# Nanobody design against an archaeal DUF424 domain-containing protein

Target, a DUF424 domain-containing protein from Archaea: MITMKVTNINGEILLAAADSELVGREFRSGRLHINVKPEFYGEMKVSDETFLSTMNICTIANLVGRHVIDLAIKANFIDPENVINIGDVPHAQMARMPE

Starting nanobody (both chains are numbered sequentially): QVQLVESGGGLVQAGGSLRLSCAASGNTFGILRMGWYRQTPGSQRELVATIYALGGNFAGNTNYVDSVKGRFTISGDNAKNTVYLQMSSLKPEDTAVYYCNLLRLNTDKGRLEDYWGQGTQVTVSS

Predicted structure:
């Protein structure tokens, strides 16, 4: 399952999405640290289809977890070379061309 | 905490050029994008240009307001955590205070953070 939140800030449509089981957890690898807070990633659980539809409208996406990132790669939103692993947890960002 | 320092503003004749710089210091991990905004007295702050971070680098997508397309170019220097706004073919209507904005995810605290510089004046005379 996917947990996500959409934030409108300074003209951006920011999608924060995480594999639901990761929300509330922390991960560290060397200097890299991510705290998967519901305040940023949200509390609303959504289907894969709702997540992918929202990826089409956002201007920035911040994604954490194997499931959300595999979906985004398969749909060509994310280049696999831009995925950063924090321990066993993948993290990636996407920015859309608004034009 | 992140600090933003703008520089490069000044007085220039119409048709001239300026290069603005915005250097980010402090904890800059997790930058989502940086951008330039401008404001004249009595008006709302308006977006000018943005540059997005992909894989931690500013080599990503950019966006411009229509009135500056073809005249302004935003770019980034990842090693210096600095973005630039190259302004060419300047017009009197470009006169404004230009502000740098930085949007980041503080991954330690899981918190979205929004930082602004103090602004730099650009004045374009005829």
């Amino acid at each position: 399952m996917i947990t996500m939140k959409v934030t409108n800030i300074n003209g951006e449509i920011l999608l924060a999405a995480a594999d639901s089981e990761l929300v509330g957890r922390e991960f560290r690898s060397g200097r890299l640290h991510i705290n998967v807070k519901p305040e940023f990633y949200g509390e609303m659980k959504v289907s894969d289809e709702t997540f992918l539809s929202t990826m089409n409208i956002c201007t920035i996406a911040n994604l954490v977890g194997r499931h959300v990132i595999d979906l985004a790669i398969k749909a060509n939103f994310i280049d696999p070379e831009n995925v950063i692993n924090i321990g066993d947890v993948p993290h990636a960002q996407m920015a859309r061309m608004p034009e | 905490q992140v600090q933003l320092v703008e520089s490069g503003g000044g007085l220039v004749q119409a048709g001239g050029s300026l290069r603005l710089s915005c250097a980010a210091s402090g904890n800059t991990f997790g930058i989502l994008r940086m951008g330039w905004y401008r404001q004249t007295p009595g008006s709302q702050r308006e977006l000018v240009a943005t540059i997005y971070a992909l894989g931690g680098n500013f080599a990503g997508n950019t966006n411009y307001v229509d009135s500056v397309k073809g005249r302004f170019t935003i770019s980034g220097d990842n090693a210096k955590n600095t973005v630039y706004l190259q302004m060419s073919s300047l017009k009197p209507e470009d006169t404004a205070v230009y502000y740098c904005n930085l949007l980041r995810l503080n991954t330690d605290k899981g918190r979205l953070e929004d930082y602004w510089g103090q602004g730099t004046q650009v004045t374009v005379s005829s």

All structures and binding outcomes here come from computation, not measurement.

## CDR2, CDR3 and CDR1 against the target

Binder A53, in CDR2, hydrogen-bonds through its backbone to target Q93. What does A53Q do?

Prediction: The variant is predicted to bind more tightly than the start and becomes the running best. The backbone bond persists and binder N61 leaves target M97, so the contacts do not explain the gain.

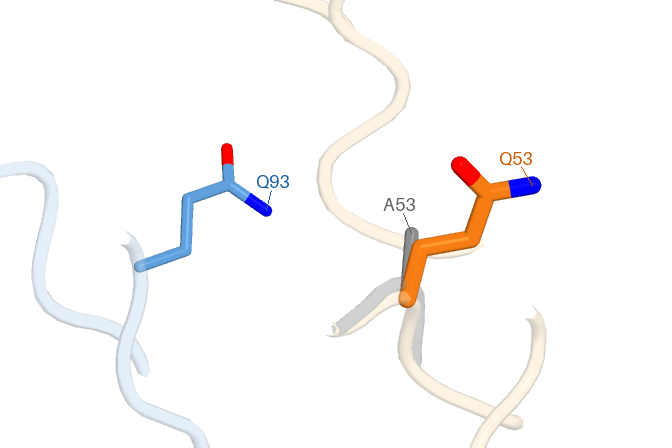
A53Q beside target Q93, with the old side chain gray, the new one orange and target residues blue. In every panel, a dashed line is a polar contact in that particular model; a bond that most other predictions lack is treated as absent in the text.

In CDR3, T107 hydrogen-bonds to the backbone of target H33, packs against I34 and pairs backbone to backbone with N35. Binder G110 grazes target N35, K37 and F40. How does T107D with G110P fare?

Prediction: Computed binding goes down sharply, and no reliable pose emerges. Aspartate may pack poorly, or proline may distort the loop.

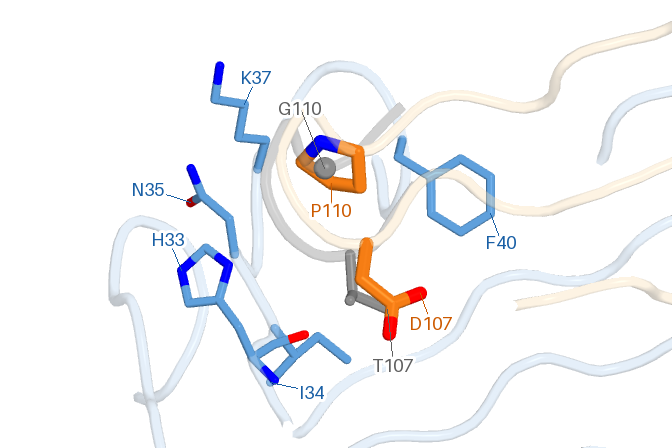
T107D and G110P with target H33, I34, N35, K37 and F40.

In CDR1, F29 rests on target L32, while the binder's own L32 touches target L14 and Q93. What follows from F29V with L32F?

Prediction: Predicted affinity rises, and both replacements join A53Q in the running best. V29 has no steady contact, but F32 reaches target L14, F40, I60, N62 and Q93. Binder Q53 loses its backbone bond. The ring plausibly fills a largely hydrophobic patch better, though neither replacement is tried alone.

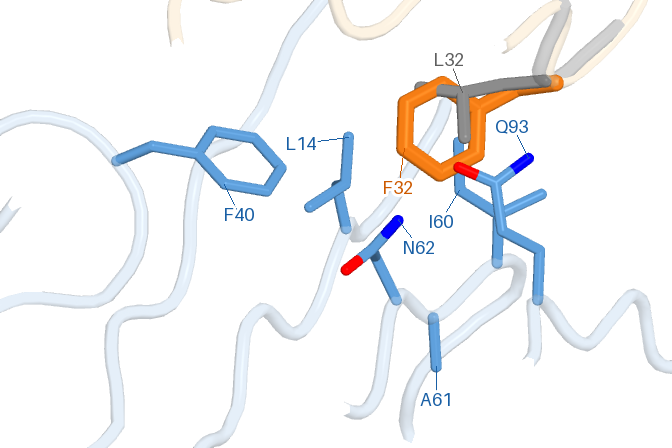
L32F among target L14, F40, I60, A61, N62 and Q93.

Binder T107 lies along target H33 to N35, and its neighbor D108 hydrogen-bonds to and packs on H33. What about T107F with D108Q?

Prediction: Predicted binding is much weaker, with no trustworthy pose. A bulky ring may crowd the backbone pairing, and the lost charge may also matter.

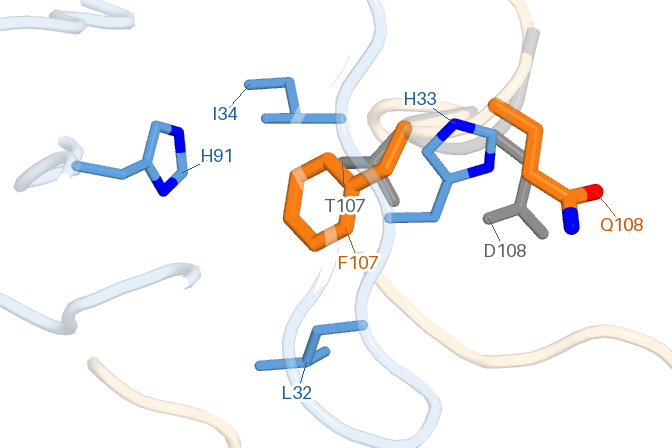
T107F and D108Q with target L32, H33, I34 and H91.

K109, in CDR3, only brushes target N35 and K37. Does K109L make a difference?

Prediction: Computed binding is essentially unchanged, and the replacement is not kept. Leucine brushes the same residues, suggesting that this side chain contributes little.

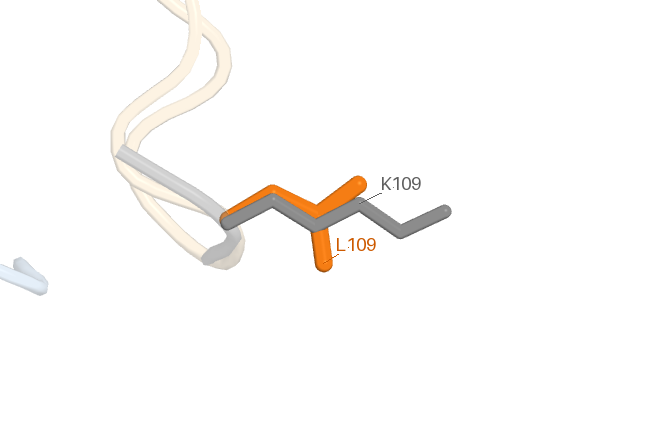
K109L, with no target residue close enough to draw.

## CDR1 and the patch around target I60

Binder G30 makes slight contact with target Q93, and F32 sits on the patch formed by L14, F40, I60, N62 and Q93. What happens with G30D and F32Y?

Prediction: Predicted affinity falls steeply. In a different pose, D30 hydrogen-bonds to target N62 and H91, while Y32 bonds to E12 and packs on I60 and A95. Either new polar group could favor this arrangement, so the hydroxyl alone cannot be blamed.

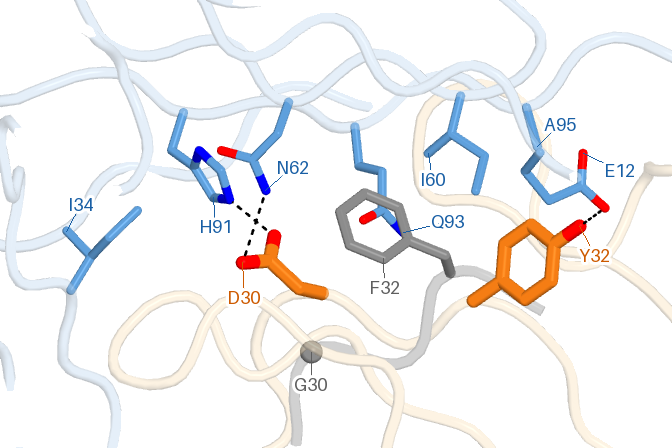
G30D and F32Y with target E12, I34, I60, N62, H91, Q93 and A95.

Next to binder F32 on its patch, R33 forms a salt bridge with target E12 and a hydrogen bond to the N10 backbone. How does F32N with R33N compare?

Prediction: This variant is expected to be a far weaker binder. The pose shifts, N32 has no stable partner, and N33 merely skims target I60 and Q93. Short, neutral amides probably replace neither the ring's surface nor arginine's reach and charge.

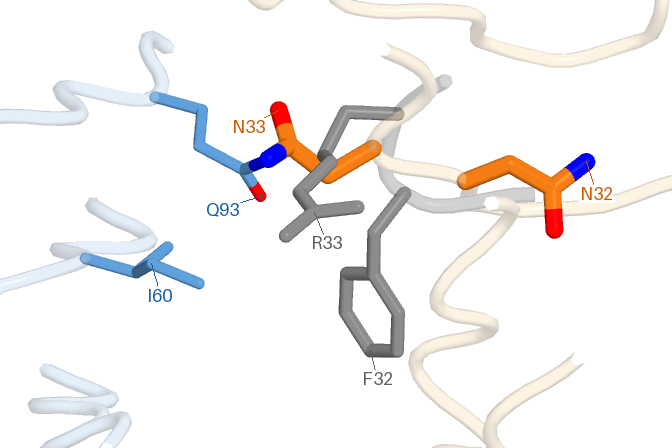
F32N and R33N near target I60 and Q93, with the old binder laid onto the new pose.

Binder F32 spans target L14, F40 and I60, while T107 packs on I34. What is the effect of F32V with T107S?

Prediction: Computed binding drops a long way. In a shifted pose, V32 retains only target I60, S107 moves to F40, and binder R33 loses its salt bridge. Both replacements remove nonpolar surface, which may loosen both loops.

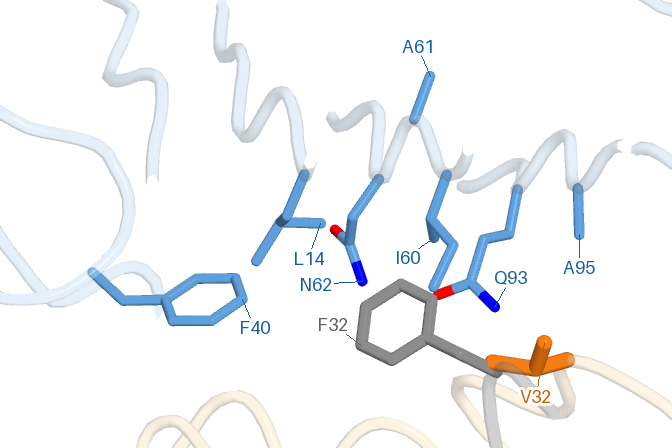
F32V with target L14, F40, I60, A61, N62, Q93 and A95.

What does F32T alone do to the binder position that covers the target's I60 patch?

Prediction: The variant is predicted to bind more weakly. T32 touches target I60 and hydrogen-bonds to Q93, but the pose moves, and binder R33 and Y37 release the N10 backbone. A new hydrogen bond apparently cannot make up for the ring's broad packing.

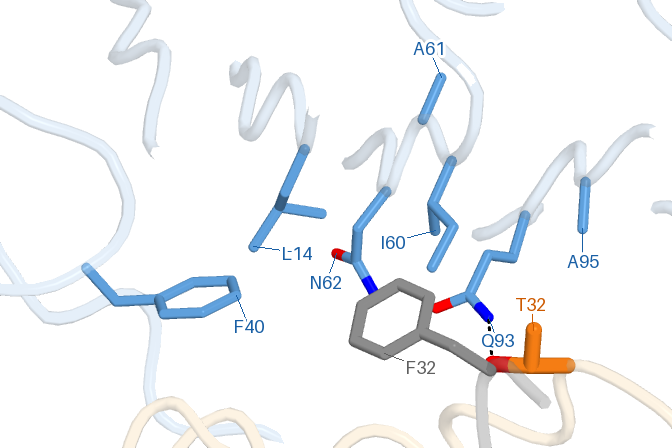
F32T with target L14, F40, I60, A61, N62, Q93 and A95.

## CDR3, from target H33 to I9 and N10

Binder D108 hydrogen-bonds to target H33 and lies against it. What does the similarly sized D108N do?

Prediction: Predicted affinity falls sharply. The nanobody shifts, N108 bonds through its backbone to target K37, and binder F32 leaves L14, F40 and N62. Since the shape hardly changes, the carboxylate's charge or hydrogen-bonding pattern probably matters.

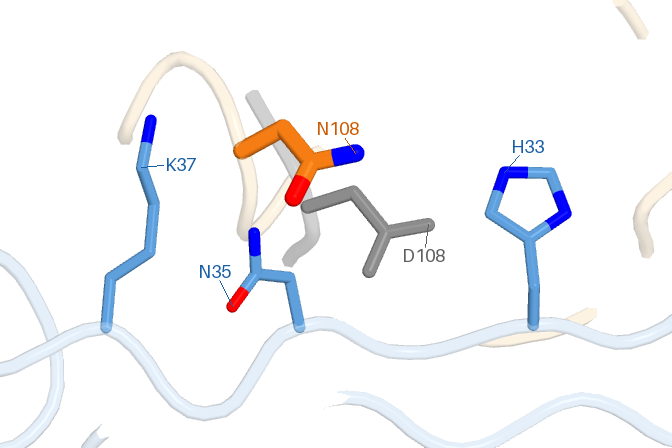
D108N with target H33, N35 and K37, the old binder laid onto the new pose.

Binder N101 hydrogen-bonds to target N10. How does N101K fare?

Prediction: Computed binding goes down. K101 finds no lasting contact, and binder F32 loses much of its patch as the pose shifts. Lysine is likely too long to reproduce the compact amide's bond.

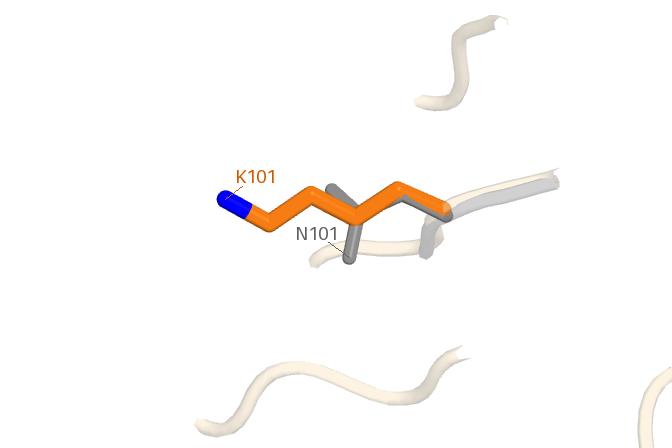
N101K, with the old binder laid onto the new pose and no target residue near enough to draw.

Binder L105 packs against target F40, and T107 follows the H33 to N35 strand. What comes of L105P with T107N?

Prediction: Predicted binding is far weaker, and the complex cannot be placed with confidence. Proline may bend CDR3 away, or asparagine may lack threonine's fit against target I34.

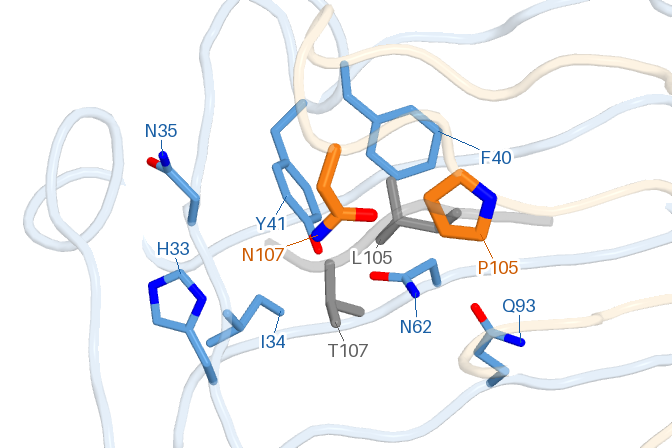
L105P and T107N with target H33, I34, N35, F40, Y41, N62 and Q93, the variant laid onto the earlier pose.

With binder L105 on target F40 and D108 on H33, what do L105I and D108H do together?

Prediction: The variant is predicted to bind much more weakly. I105 touches target F40 and N62, and H108 keeps the H33 contacts, but binder F32 loses L14 and F40. Isoleucine's branching may disturb the ring, or the missing carboxylate may be costly, as D108N suggests.

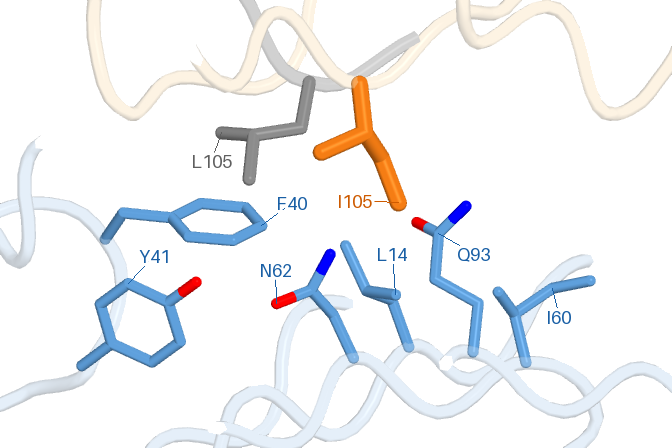
L105I with target L14, F40, Y41, I60, N62 and Q93.

Binder L112 nestles against target I9, L14 and F40. What is the result of L112V?

Prediction: Predicted affinity falls. In a shifted pose, V112 touches target I9 and N10, and binder F32 also loses L14 and F40. Valine seems too short to complete the hydrophobic cluster that these binder positions share.

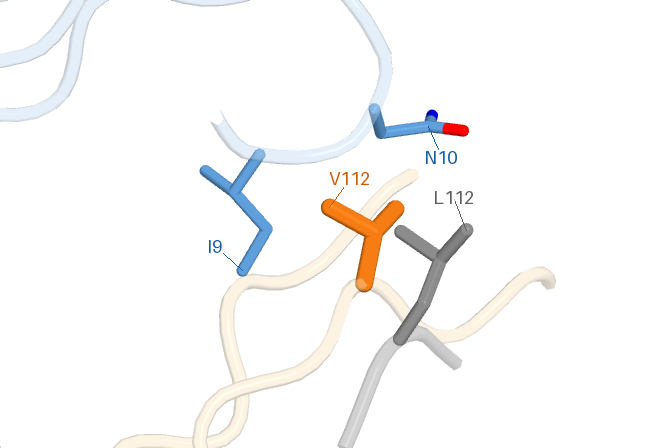
L112V with target I9 and N10, the old binder laid onto the new pose.

## The CDR loops across the target's strands

In CDR1, I31 makes a backbone hydrogen bond to target Q93, while T107 in CDR3 holds H33 to N35. How does I31E with T107S compare?

Prediction: Predicted binding is weaker. E31 hydrogen-bonds to target H91 and Q93, but S107 scarcely reaches its strand, and the pose shifts binder F32 off L14, F40 and I60. The new polar contacts probably do not repay the lost packing.

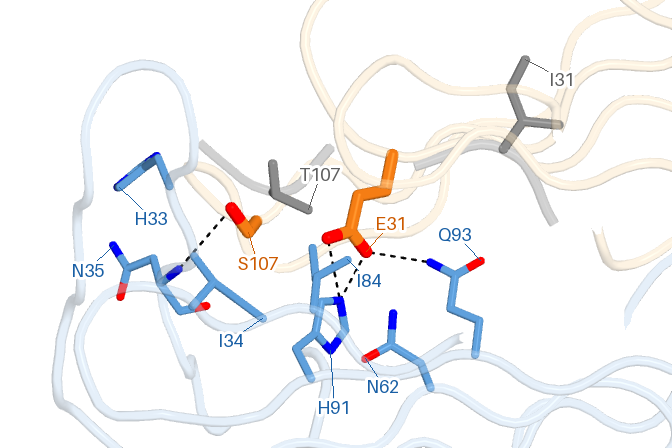
I31E and T107S with target H33, I34, N35, N62, I84, H91 and Q93.

L103, in CDR3, packs on target I9. What does L103F do?

Prediction: Computed binding goes down steeply. F103 makes no consistent contact, and the displaced pose costs binder F32 much of its patch. The rigid ring may not fit where leucine does.

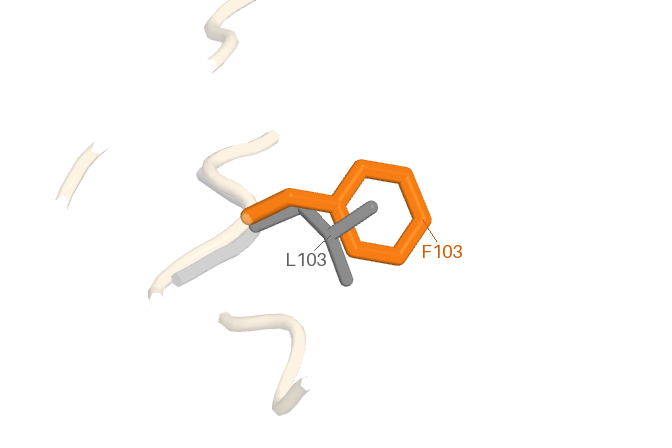
L103F, with the old binder laid onto the new pose and no target residue within drawing range.

Binder F32 covers the target's I60 patch, and R33 engages N10 and E12. What happens with F32V and R33F?

Prediction: The variant is expected to be a much weaker binder. The pose shifts, V32 only grazes target I60, Q93 and A95, and F33 has no steady partner. Binder Y52 also loses E12. Moving the ring along by a residue appears to sacrifice both packing and charge pairing.

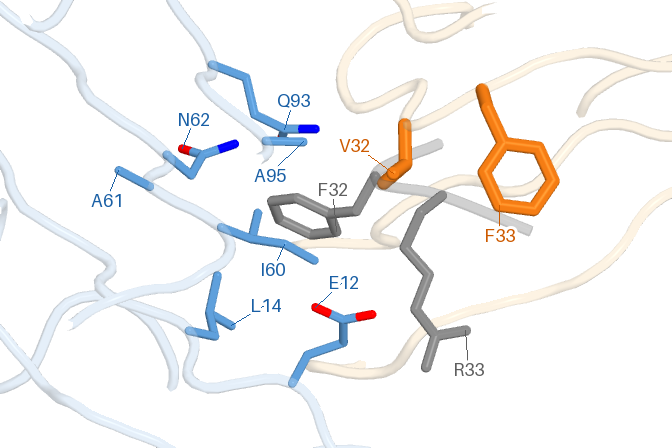
F32V and R33F with target E12, L14, I60, A61, N62, Q93 and A95.

In CDR2, T50 has no regular target contact, while Y52 hydrogen-bonds to target E12 and packs on E12, I60 and A95. What about T50F with Y52M?

Prediction: The variant is predicted to bind more weakly. F50 gains target A95, R96 and M97, and M52 touches Q93 and A95, but the pose shifts and binder F32 loses L14 and F40. Methionine cannot supply tyrosine's hydroxyl bond, and the added ring may pull the binder aside.

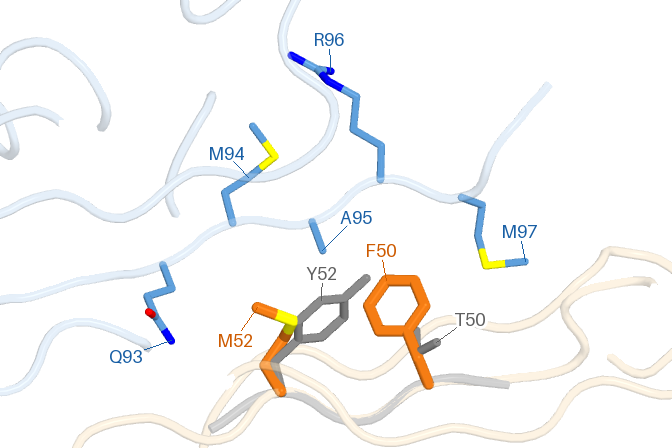
T50F and Y52M with target Q93, M94, A95, R96 and M97, the old binder laid onto the new pose.

## What the target wants from a binder

The best design overall carries F29V, L32F and A53Q. It has a confidently modelled interface and is predicted to bind far more tightly than the start.

Final nanobody: QVQLVESGGGLVQAGGSLRLSCAASGNTVGIFRMGWYRQTPGSQRELVATIYQLGGNFAGNTNYVDSVKGRFTISGDNAKNTVYLQMSSLKPEDTAVYYCNLLRLNTDKGRLEDYWGQGTQVTVSS

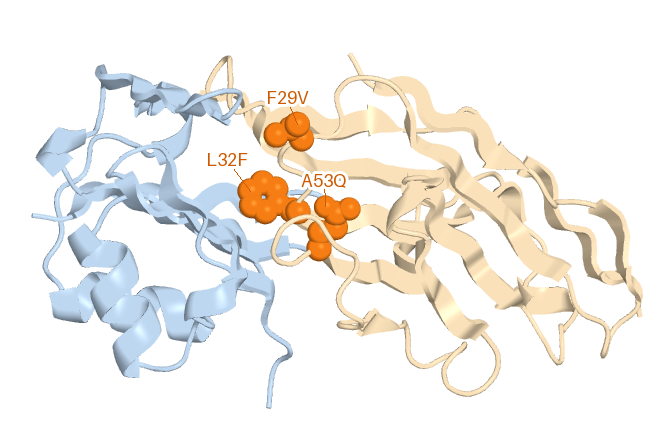
The final complex, with the target pale blue, the binder pale orange and side chains that differ from the start as orange spheres.

The predictions favor a hydrophobic center, with binder F32 over target L14, F40 and I60, and leucines at 103, 105 and 112 against I9, L14 and F40. The evidence is most direct at binder positions 32, 103 and 112, where single replacements lower computed binding.

Around that center, they favor specific polar partners: aspartate at binder 108 for target H33 and asparagine at 101 for N10. Binder R33 and Y52 against target E12, and T107 along H33 to N35, also look worth keeping, although they change only alongside other replacements. Glutamine is favored over alanine at binder 53 for no evident reason, and position 109 tolerates leucine.

The predictions argue against small or polar residues at binder 32, extra bulk at 103, a shorter side chain at 112 and loss of the carboxylate at 108. Even conservative replacements can shift the whole modelled pose, and new contacts at the edge do not compensate when F32 slips off its patch.